Target: the flagellar secretion chaperone FliS from Desulfoluna.

Target sequence: MTPMTYSAYAASAAREDLPQDRILVMLYEGAIKFIHLAVRGIDEKRPALKGEYISKVLAILTELSAALDMERGGEIAENLAALYDYMVRRLTEANIKNDTAALREVETLIVSLKEGFAEASRIRRQSSVRQPEKPRESCGVCVAI

Starting minibinder sequence: MARRRKYSREELIAIARFLIRAVVNAERYVERQGLSPEARREYRAPLREMRRRLERYLRRLEQ

Here is the predicted structure of the unmutated complex.
């Protein structure tokens, strides 16, 4: 696999000031773009292109699943792990069956995930301006790149 | 490379709400596909359990 977009995300993550939740949003955005390209590969009857981009999405989801801190993450980490596993299964089936509707379903899930972490990032920035609140509970969501 | 991040209660509420949205959308998709009994057990039941767990969690956070 020759992940040009993955290399760009890896380079961004190597920078010391990139926040983890921003890295996570960027990975979700990349996965969404790869799903669009996979749908295009099916529509244009280019199975090698479809397979390439579905493999890139699977790689992102596998890395995100591996990065979860299941000991500290509580229910959020458990539910994210289950949802990533669900998406991997759906993508694998969609690849075999050339099922663009299933690809769009996974895209919708990833959009919702992206929006949740983007909103959490907005809340953090607002709290930094007004006055930081002490965290009451930790989430073990962790991005390894 | 990986950074661990602690989220505030308000941040966790937001994440949980969007996770619930994702699971609800997946449930609707699975229901629309006219599932066989096997697919209903394999996909719908785990999604419903995920939603119930997330809803209980959200209620605890909001108390």
């Amino acid at each position: 696999m020759t992940p040009m977009t993955y290399s760009a995300y890896a380079a961004s993550a190597a920078r010391e000031d990139l926040p983890q939740d921003r890295i996570l949003v960027m990975l979700y955005e990349g996965a969404i773009k790869f799903i669009h390209l996979a749908v295009r590969g099916i529509d244009e009857k280019r199975p090698a292109l479809k397979g390439e981009y579905i493999s890139k999405v699977l790689a992102i989801l596998t890395e995100l699943s591996a990065a979860l801190d299941m000991e500290r993450g509580g229910e959020i980490a458990e539910n994210l792990a289950a949802l990533y596993d669900y998406m991997v299964r759906r993508l694998t089936e969609a690849n075999i069956k050339n099922d663009t509707a299933a690809l769009r379903e996974v895209e919708t899930l990833i959009v919702s995930l992206k929006e949740g972490f983007a909103e959490a990032s907005r809340i953090r920035r607002q709290s930094s301006v007004r006055q930081p609140e002490k965290p009451r509970e930790s989430c073990g969501v962790c991005v390894a790149i | 490379m990986a950074r661990r991040r602690k989220y505030s209660r308000e941040e966790l509420i937001a994440i949980a709400r969007f996770l619930i949205r994702a699971v609800v959308n997946a449930e609707r998709y699975v229901e629309r596909q006219g599932l066989s009994p096997e697919a209903r057990r394999e996909y719908r039941a785990p999604l419903r359990e995920m939603r119930r767990r997330l809803e209980r969690y959200l209620r605890r956070l909001e108390q």

All structures and binding effects described here were predicted by computation, and none was measured.

## Design 1: Arg4Gly

Arg4Gly: a better predicted binder than the starting sequence, which was the first reference. In the binder's opening loop, Arg4 had formed a salt bridge with target Asp69 but also lay near the positive Arg72. Glycine gave up both and only grazed the target's C-terminal tail, while binder Arg5 and Tyr7 gained backbone hydrogen bonds to tail residues Val141 and Glu137. Less repulsion or a more flexible loop may have helped. This design became the reference.

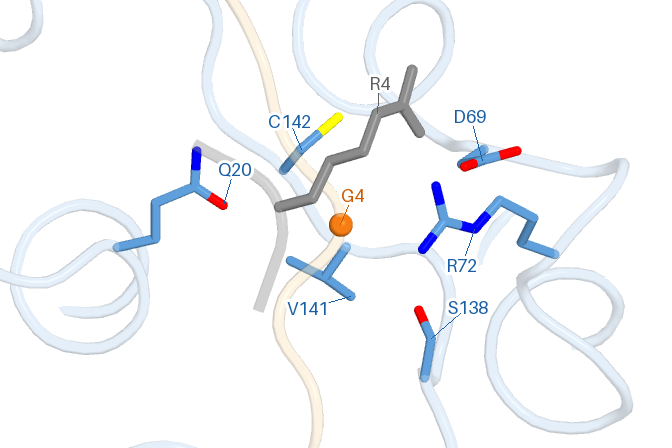
Arg4Gly near target Asp69, Arg72 and Val141, with the old side chain gray, the new one orange and target residues blue. Dashes in these pictures mark polar contacts in a single prediction; the text follows the consensus of the predictions, so the two can differ.

## Design 2: Ala16Ser

There was reason to expect that Ala16Ser made binding neither stronger nor weaker. Both side chains, on the binder's first helix, only brushed target Ile76, so the added hydroxyl apparently had little to gain or disturb. Binder Tyr7 lost its hydrogen bond to the target's tail without an evident net cost. The reference was unchanged.

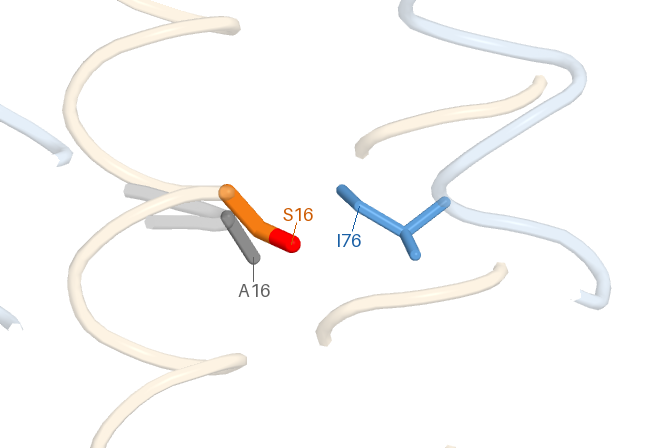
Ala16Ser beside target Ile76.

## Design 3: Tyr43Gly

The verdict on the Tyr43Gly variant was destabilizing for predicted binding. From the binder's second helix, Tyr43 had rested against target Tyr86 and Arg89 and hydrogen-bonded to Glu93. Glycine kept no lasting contact. Losing both the ring and its hydroxyl was the likely cost, and glycine may also have loosened the helix. Tyr43 was retained.

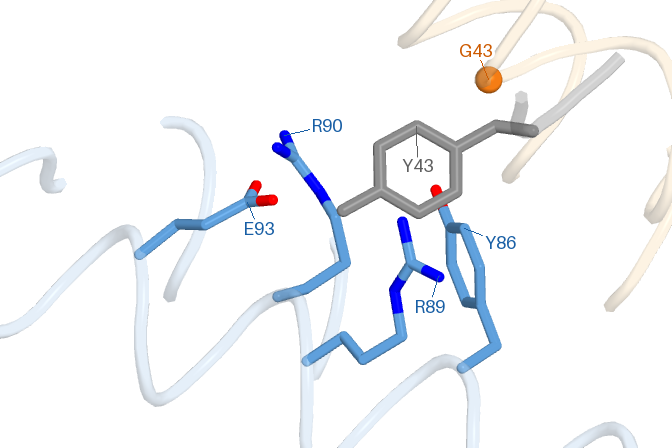
Tyr43Gly with target Tyr86, Arg89, Arg90 and Glu93.

## Design 4: Glu11Arg

Glu11Arg: a much worse binder in the prediction. Glu11, early in the binder's first helix, had lain against target Ala120 and Ile123 and engaged Arg124 through a salt bridge and a hydrogen bond to its backbone. Arginine lost these and set a positive charge beside Arg124. The binder moved on the target, and its Arg5 lost a salt bridge to target Asp21. Turning attraction into repulsion probably drove the decline, and the change was dropped.

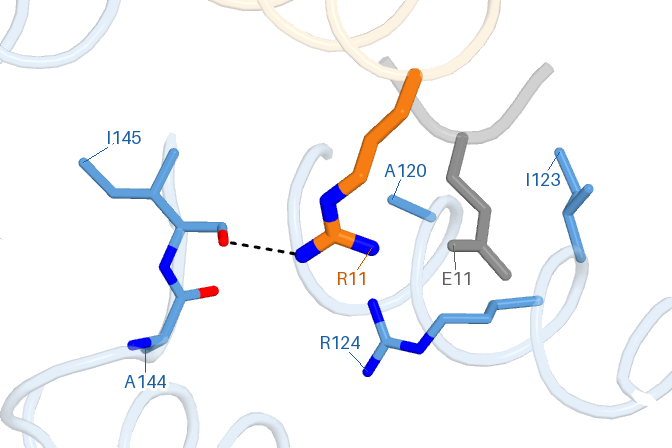
Glu11Arg near target Ala120, Ile123 and Arg124.

## Design 5: Ile15Ala

Ile15Ala was expected to make binding to the target weaker. Ile15, on the binder's first helix, had spanned a hydrophobic patch of target Ile76, Phe117 and Ala120. Alanine reached only Ile76, and the binder settled in a different position. The methyl group seemed too small to cover the patch, and the reference kept its isoleucine.

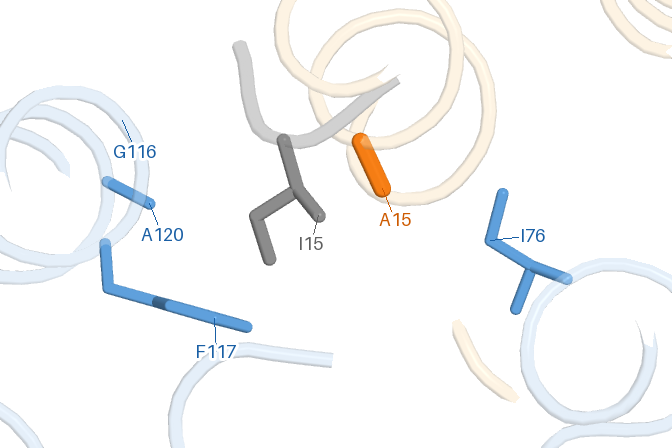
Ile15Ala among target Ile76, Phe117 and Ala120.

## Design 6: Lys6Phe + Phe18Met

For Lys6Phe + Phe18Met, the computed verdict was strongly destabilizing for binding. In the binder's opening loop, Phe6 kept the backbone hydrogen bond to target Arg124 and added contacts with Arg72 and Pro135. On the first helix, Met18 still met target Glu115 and Gly116 but no longer reached Glu119. These modest differences did not explain so large a loss, and neither change could be singled out. Both were discarded.

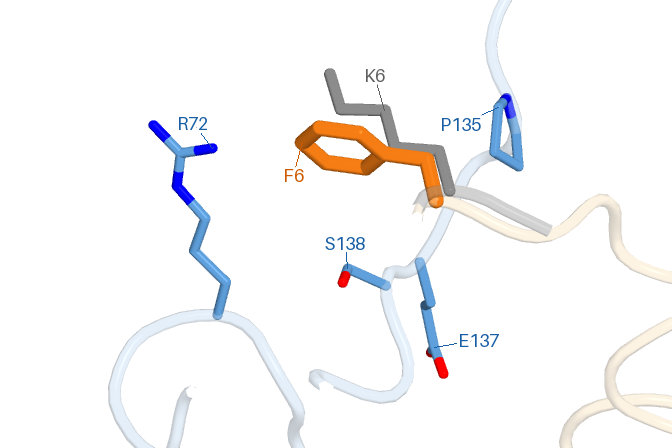
Lys6Phe near target Arg72, Pro135 and Ser138.

## Design 7: Tyr57Ile

Tyr57Ile: a worse modelled binder. Late in the binder's second helix, isoleucine touched the same target residues as tyrosine had, Glu75 and Ile76, so the local contacts offered no clear explanation. A flat ring may have covered that surface better than a shorter, branched side chain. Tyr57 stayed.

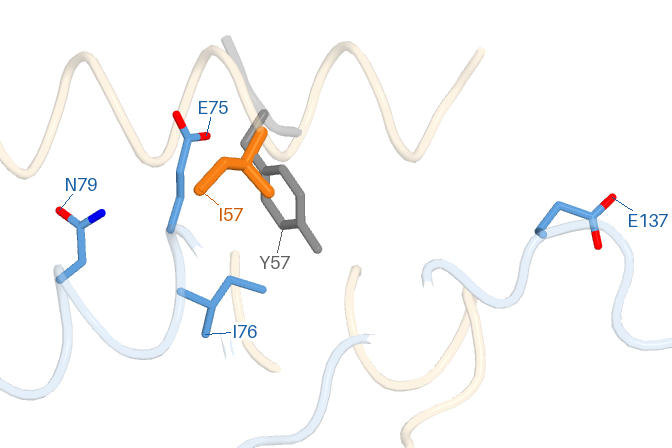
Tyr57Ile beside target Glu75 and Ile76.

## Design 8: Phe18Gly

There was reason to expect that Phe18Gly made binding to the target stronger. The ring, on the binder's first helix, had lain across target Glu115, Gly116 and Glu119, whereas glycine only skimmed Ser112, Leu113 and Gly116. Nearby binder residues gained contacts: Ala14 with target Ala120, Leu19 with Asn79, and Ala22 with Leu113. Removing a bulky group from a partly acidic surface may have let the helix sit closer, something the sizeable methionine of design 6 would not have allowed. This became the reference, carrying Arg4Gly + Phe18Gly.

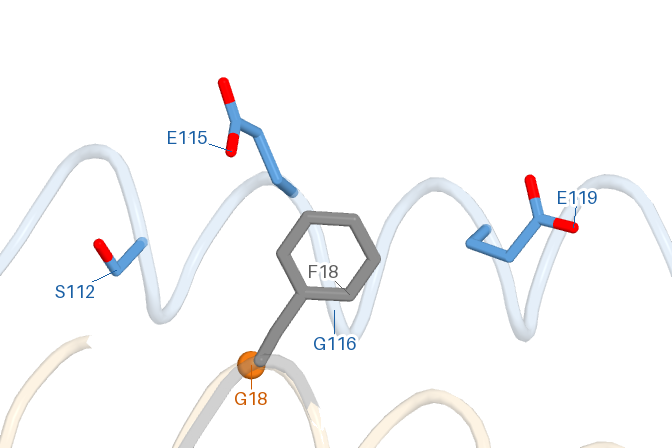
Phe18Gly facing target Ser112, Glu115, Gly116 and Glu119.

## Design 9: Ala22Val

The Ala22Val variant was predicted to be strongly destabilizing for binding. Ala22, midway along the binder's first helix, had nestled against target Leu109 and Leu113. Valine kept both and also reached Leu83 and Ser112, while the binder lost several contacts with the target's tail. The wider reach probably reflected crowding in a tight space, and β-branching also suits a helix less well. The change was not kept.

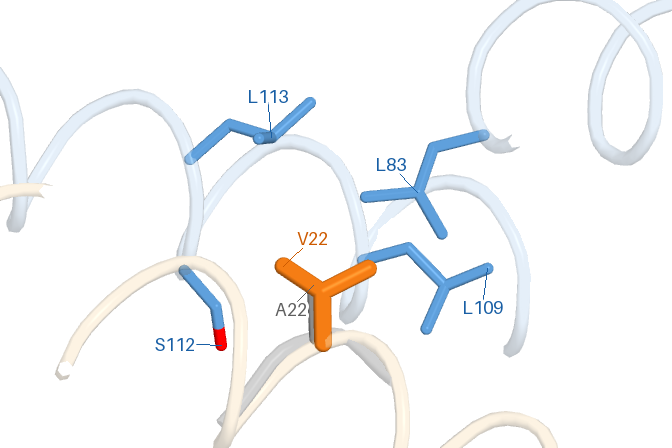
Ala22Val among target Leu83, Leu109, Ser112 and Leu113.

## Design 10: Ala22Met

Ala22Met: a much worse predicted binder. The model could not place this binder reliably, so nothing definite could be said about what replaced alanine's contacts with target Leu109 and Leu113. Together with valine, the result suggested that the site had little room for anything larger, even a flexible hydrophobic side chain. Ala22 remained in the reference.

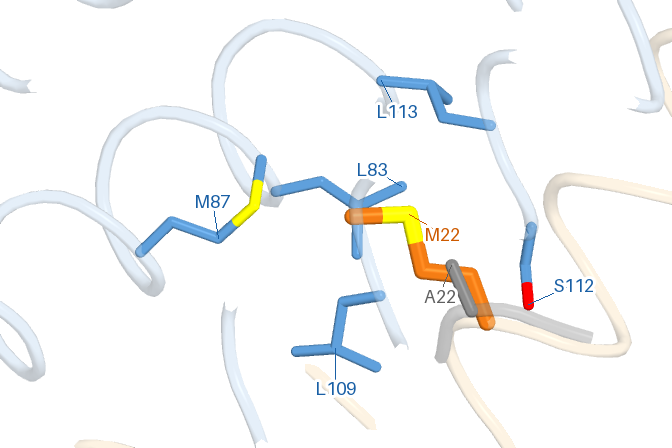
Ala22Met with target Leu83, Met87, Leu109 and Leu113.

## Design 11: Ile15Tyr + Leu35Phe

Ile15Tyr + Leu35Phe was expected to make binding much weaker. Binder Tyr15 kept target Phe117 and Ala120 but lost Ile76. In the loop between the binder's helices, Phe35 leaned on target Arg90, which leucine had only grazed. A poor fit of the large, polar-tipped ring at position 15 would agree with that site's sensitivity in design 5, but the changes were not tested separately. Neither was carried forward.

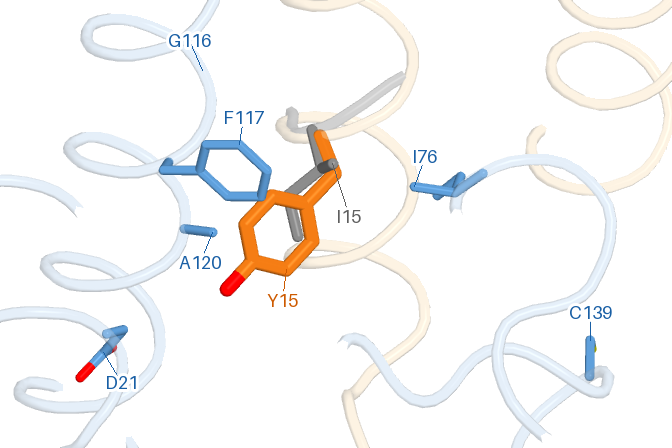
Ile15Tyr near target Ile76, Phe117 and Ala120.

## Design 12: Arg21Gln + Pro46Glu

For Arg21Gln + Pro46Glu, the computed verdict was stabilizing for binding. On the binder's first helix, Gln21 gave up arginine's salt bridge with target Glu115 and lay against Ser112, to which binder Asn25 gained a hydrogen bond. On the second helix, Pro46 had made no persistent contact, while Glu46 formed a salt bridge with target Arg89 despite the nearby negative Asp85. Replacing proline may also have steadied that helix. The gain came despite lost contacts with the target's tail and could not be assigned to either change alone. Both joined the reference.

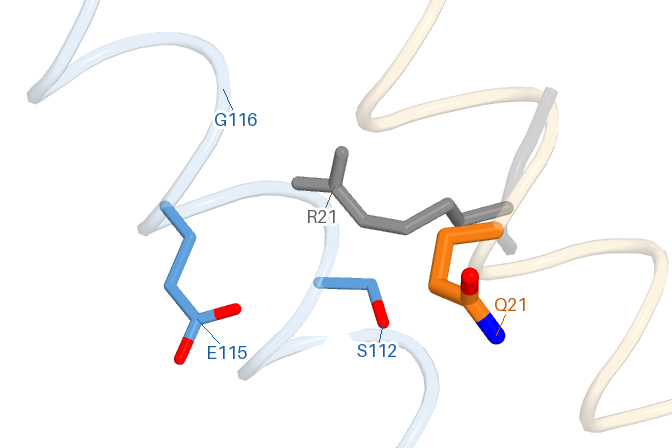
Arg21Gln near target Ser112, Glu115 and Gly116.

## Design 13: Leu19Ile + Glu46Phe

Leu19Ile + Glu46Phe: essentially no change in predicted binding. On the binder's first helix, Ile19 kept target Ile76, Leu80 and Leu113 but lost leucine's contacts with Asn79 and Leu83. Binder Phe46 exchanged glutamate's charged neighbors for contacts with target Ala82 and Tyr86, and binder Glu42 took up a salt bridge with Arg89. Both changes may have been tolerated, or their effects may have cancelled. The reference stayed as it was.

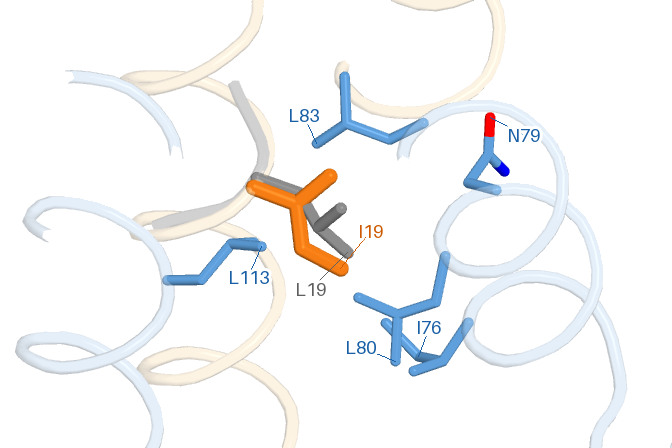
Leu19Ile among target Ile76, Asn79, Leu80, Leu83 and Leu113.

## Design 14: Ala26Pro + Glu46Phe

There was reason to expect that Ala26Pro + Glu46Phe made binding much weaker. Ala26, on the binder's first helix, had fitted against target Tyr86 and Leu109. Proline held neither, and neighboring Asn25 lost its hydrogen bond to target Ser112. Binder Phe46 met Ala82 and Tyr86 just as in design 13, which made proline the likelier cause. Lacking a backbone amide hydrogen, it could have distorted the helix. The pair was set aside.

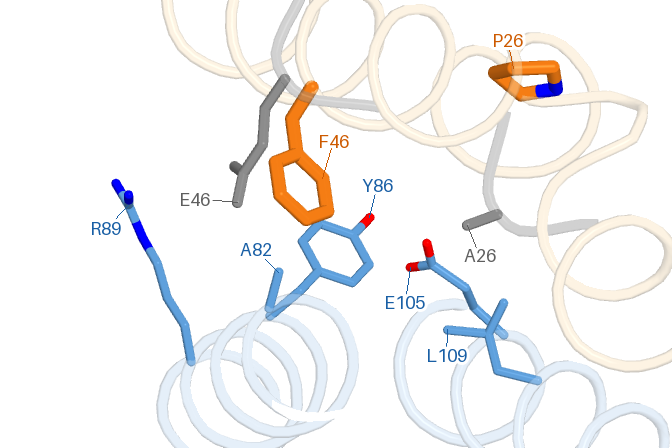
Ala26Pro + Glu46Phe with target Ala82, Tyr86, Arg89 and Leu109.

## Design 15: Lys6Gly

The Lys6Gly variant was computed to be neutral for binding. This binder loop residue hydrogen-bonded to target Arg124 through its backbone, which glycine did as well as lysine, so the side chain appeared dispensable. Binder Tyr7 gained a contact with Arg124, while Arg5 lost its own and its salt bridge to target Asp21. The reference kept Lys6.

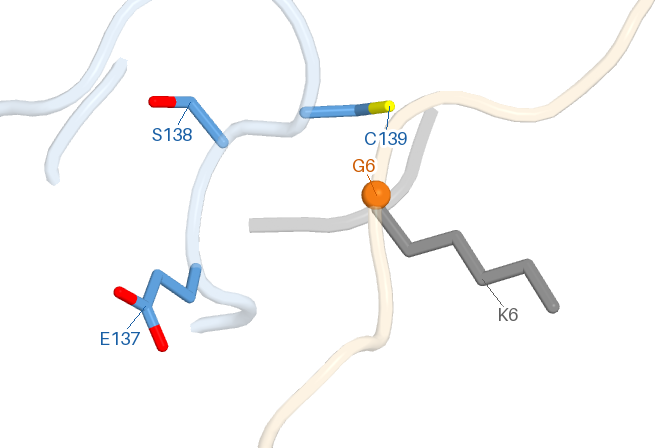
Lys6Gly near target Glu137, Ser138 and Cys139.

## Design 16: Leu19Gln + Ala26Pro

Leu19Gln + Ala26Pro: a much worse binder by prediction. Binder Gln19 hydrogen-bonded to the backbone of target Ile76, but brought a polar amide among Leu80, Leu83 and Leu113, where shedding water would be costly. Binder Pro26 again lost target Tyr86 and Leu109, and the Asn25 bond to Ser112 again disappeared. Because proline had already accompanied a large decline, the effect of glutamine remained uncertain. Neither change was kept.

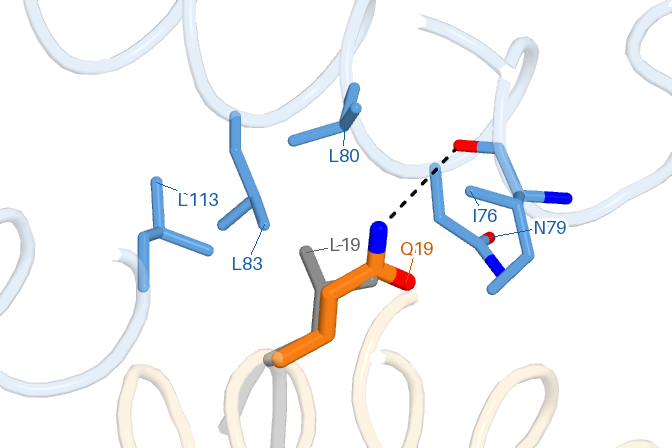
Leu19Gln among target Ile76, Leu80, Leu83 and Leu113.

## Design 17: Ala26Glu + Leu54Met

Ala26Glu + Leu54Met was expected to make binding to the target much weaker. Binder Glu26 kept target Tyr86 and Leu109 and even hydrogen-bonded to the tyrosine, but it placed a negative charge beside Glu105. On the binder's second helix, Met54 touched target Asn79 as leucine had. Extra bulk and repulsion at position 26 seemed the likelier cause, though this was not isolated. The reference was unchanged.

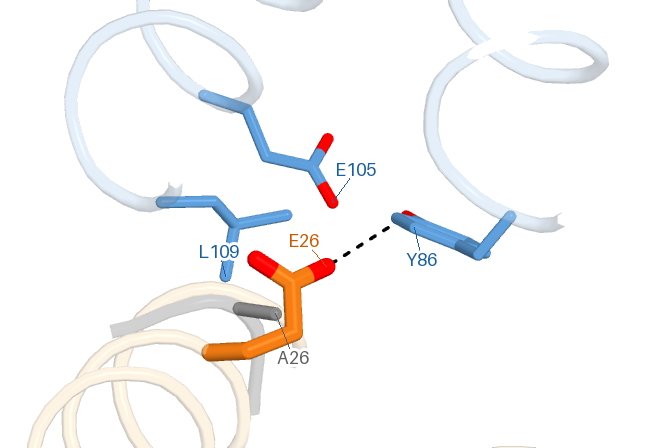
Ala26Glu near target Tyr86, Glu105 and Leu109.

## Design 18: Ala26Lys + Tyr29Ser

For Ala26Lys + Tyr29Ser, the predicted verdict was strongly destabilizing for binding. Binder Lys26 kept target Tyr86 but lost Leu109. A helical turn further on, Ser29 replaced the ring's contacts with target Glu105 and Thr108 by hydrogen bonds to Tyr86 and Glu105. Either change could have done the damage, though poor results with both charges at position 26 hinted at a site suited to a small, nonpolar residue. Both changes were dropped.

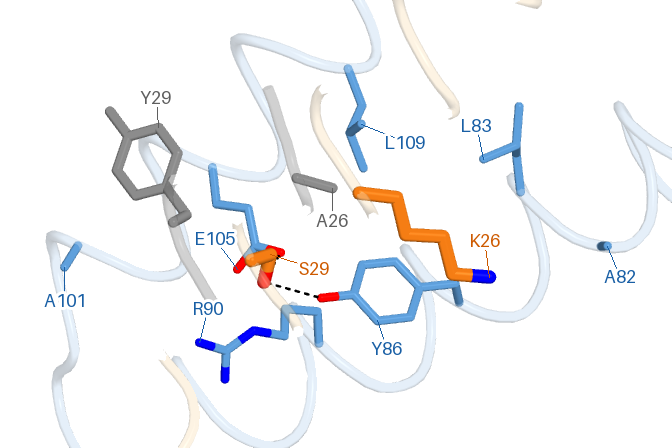
Ala26Lys + Tyr29Ser with target Tyr86, Glu105 and Leu109.

## What the predictions favored

The best design was design 12, carrying Arg4Gly + Phe18Gly + Arg21Gln + Pro46Glu. It was predicted to bind far better than the starting sequence, with a confidently modelled interface.

Final sequence: MARGRKYSREELIAIARGLIQAVVNAERYVERQGLSPEARREYRAELREMRRRLERYLRRLEQ

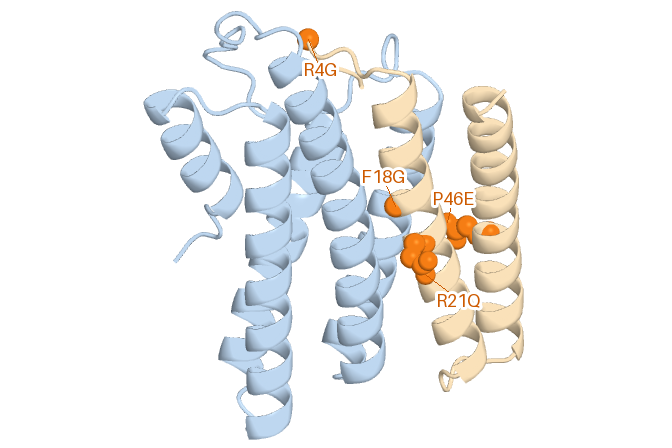
The final complex, with the target pale blue, the binder pale orange and side chains that differ from the start as orange spheres.

The predictions favored a binder whose first helix lay close against the target, with side chains sized to each site. Binder Ile15 covered target Ile76, Phe117 and Ala120, and Leu19 sat among Leu80, Leu83 and Leu113. Medium aliphatic residues appeared to suit both positions. Small residues were favored at 18, where glycine faced target Gly116, and at 22, where alanine met Leu109. Alanine probably also suited 26, against Tyr86 and Leu109, although that position was never changed alone.

Around this core, the predictions favored a negative charge at binder position 11, opposite target Arg124, and tyrosines at 43, by Tyr86 and Glu93, and at 57, by Glu75 and Ile76. Glycine was preferred to arginine at 4, and Gln21 and Glu46 helped as a pair. Positions 6 and 16 tolerated glycine and serine respectively, and contacts with the target's tail were an unreliable guide.

The predictions argued against a positive charge at binder position 11, stripping back the side chains at 15 or 43, adding bulk at 22 and, less certainly, placing proline or a charged residue at 26.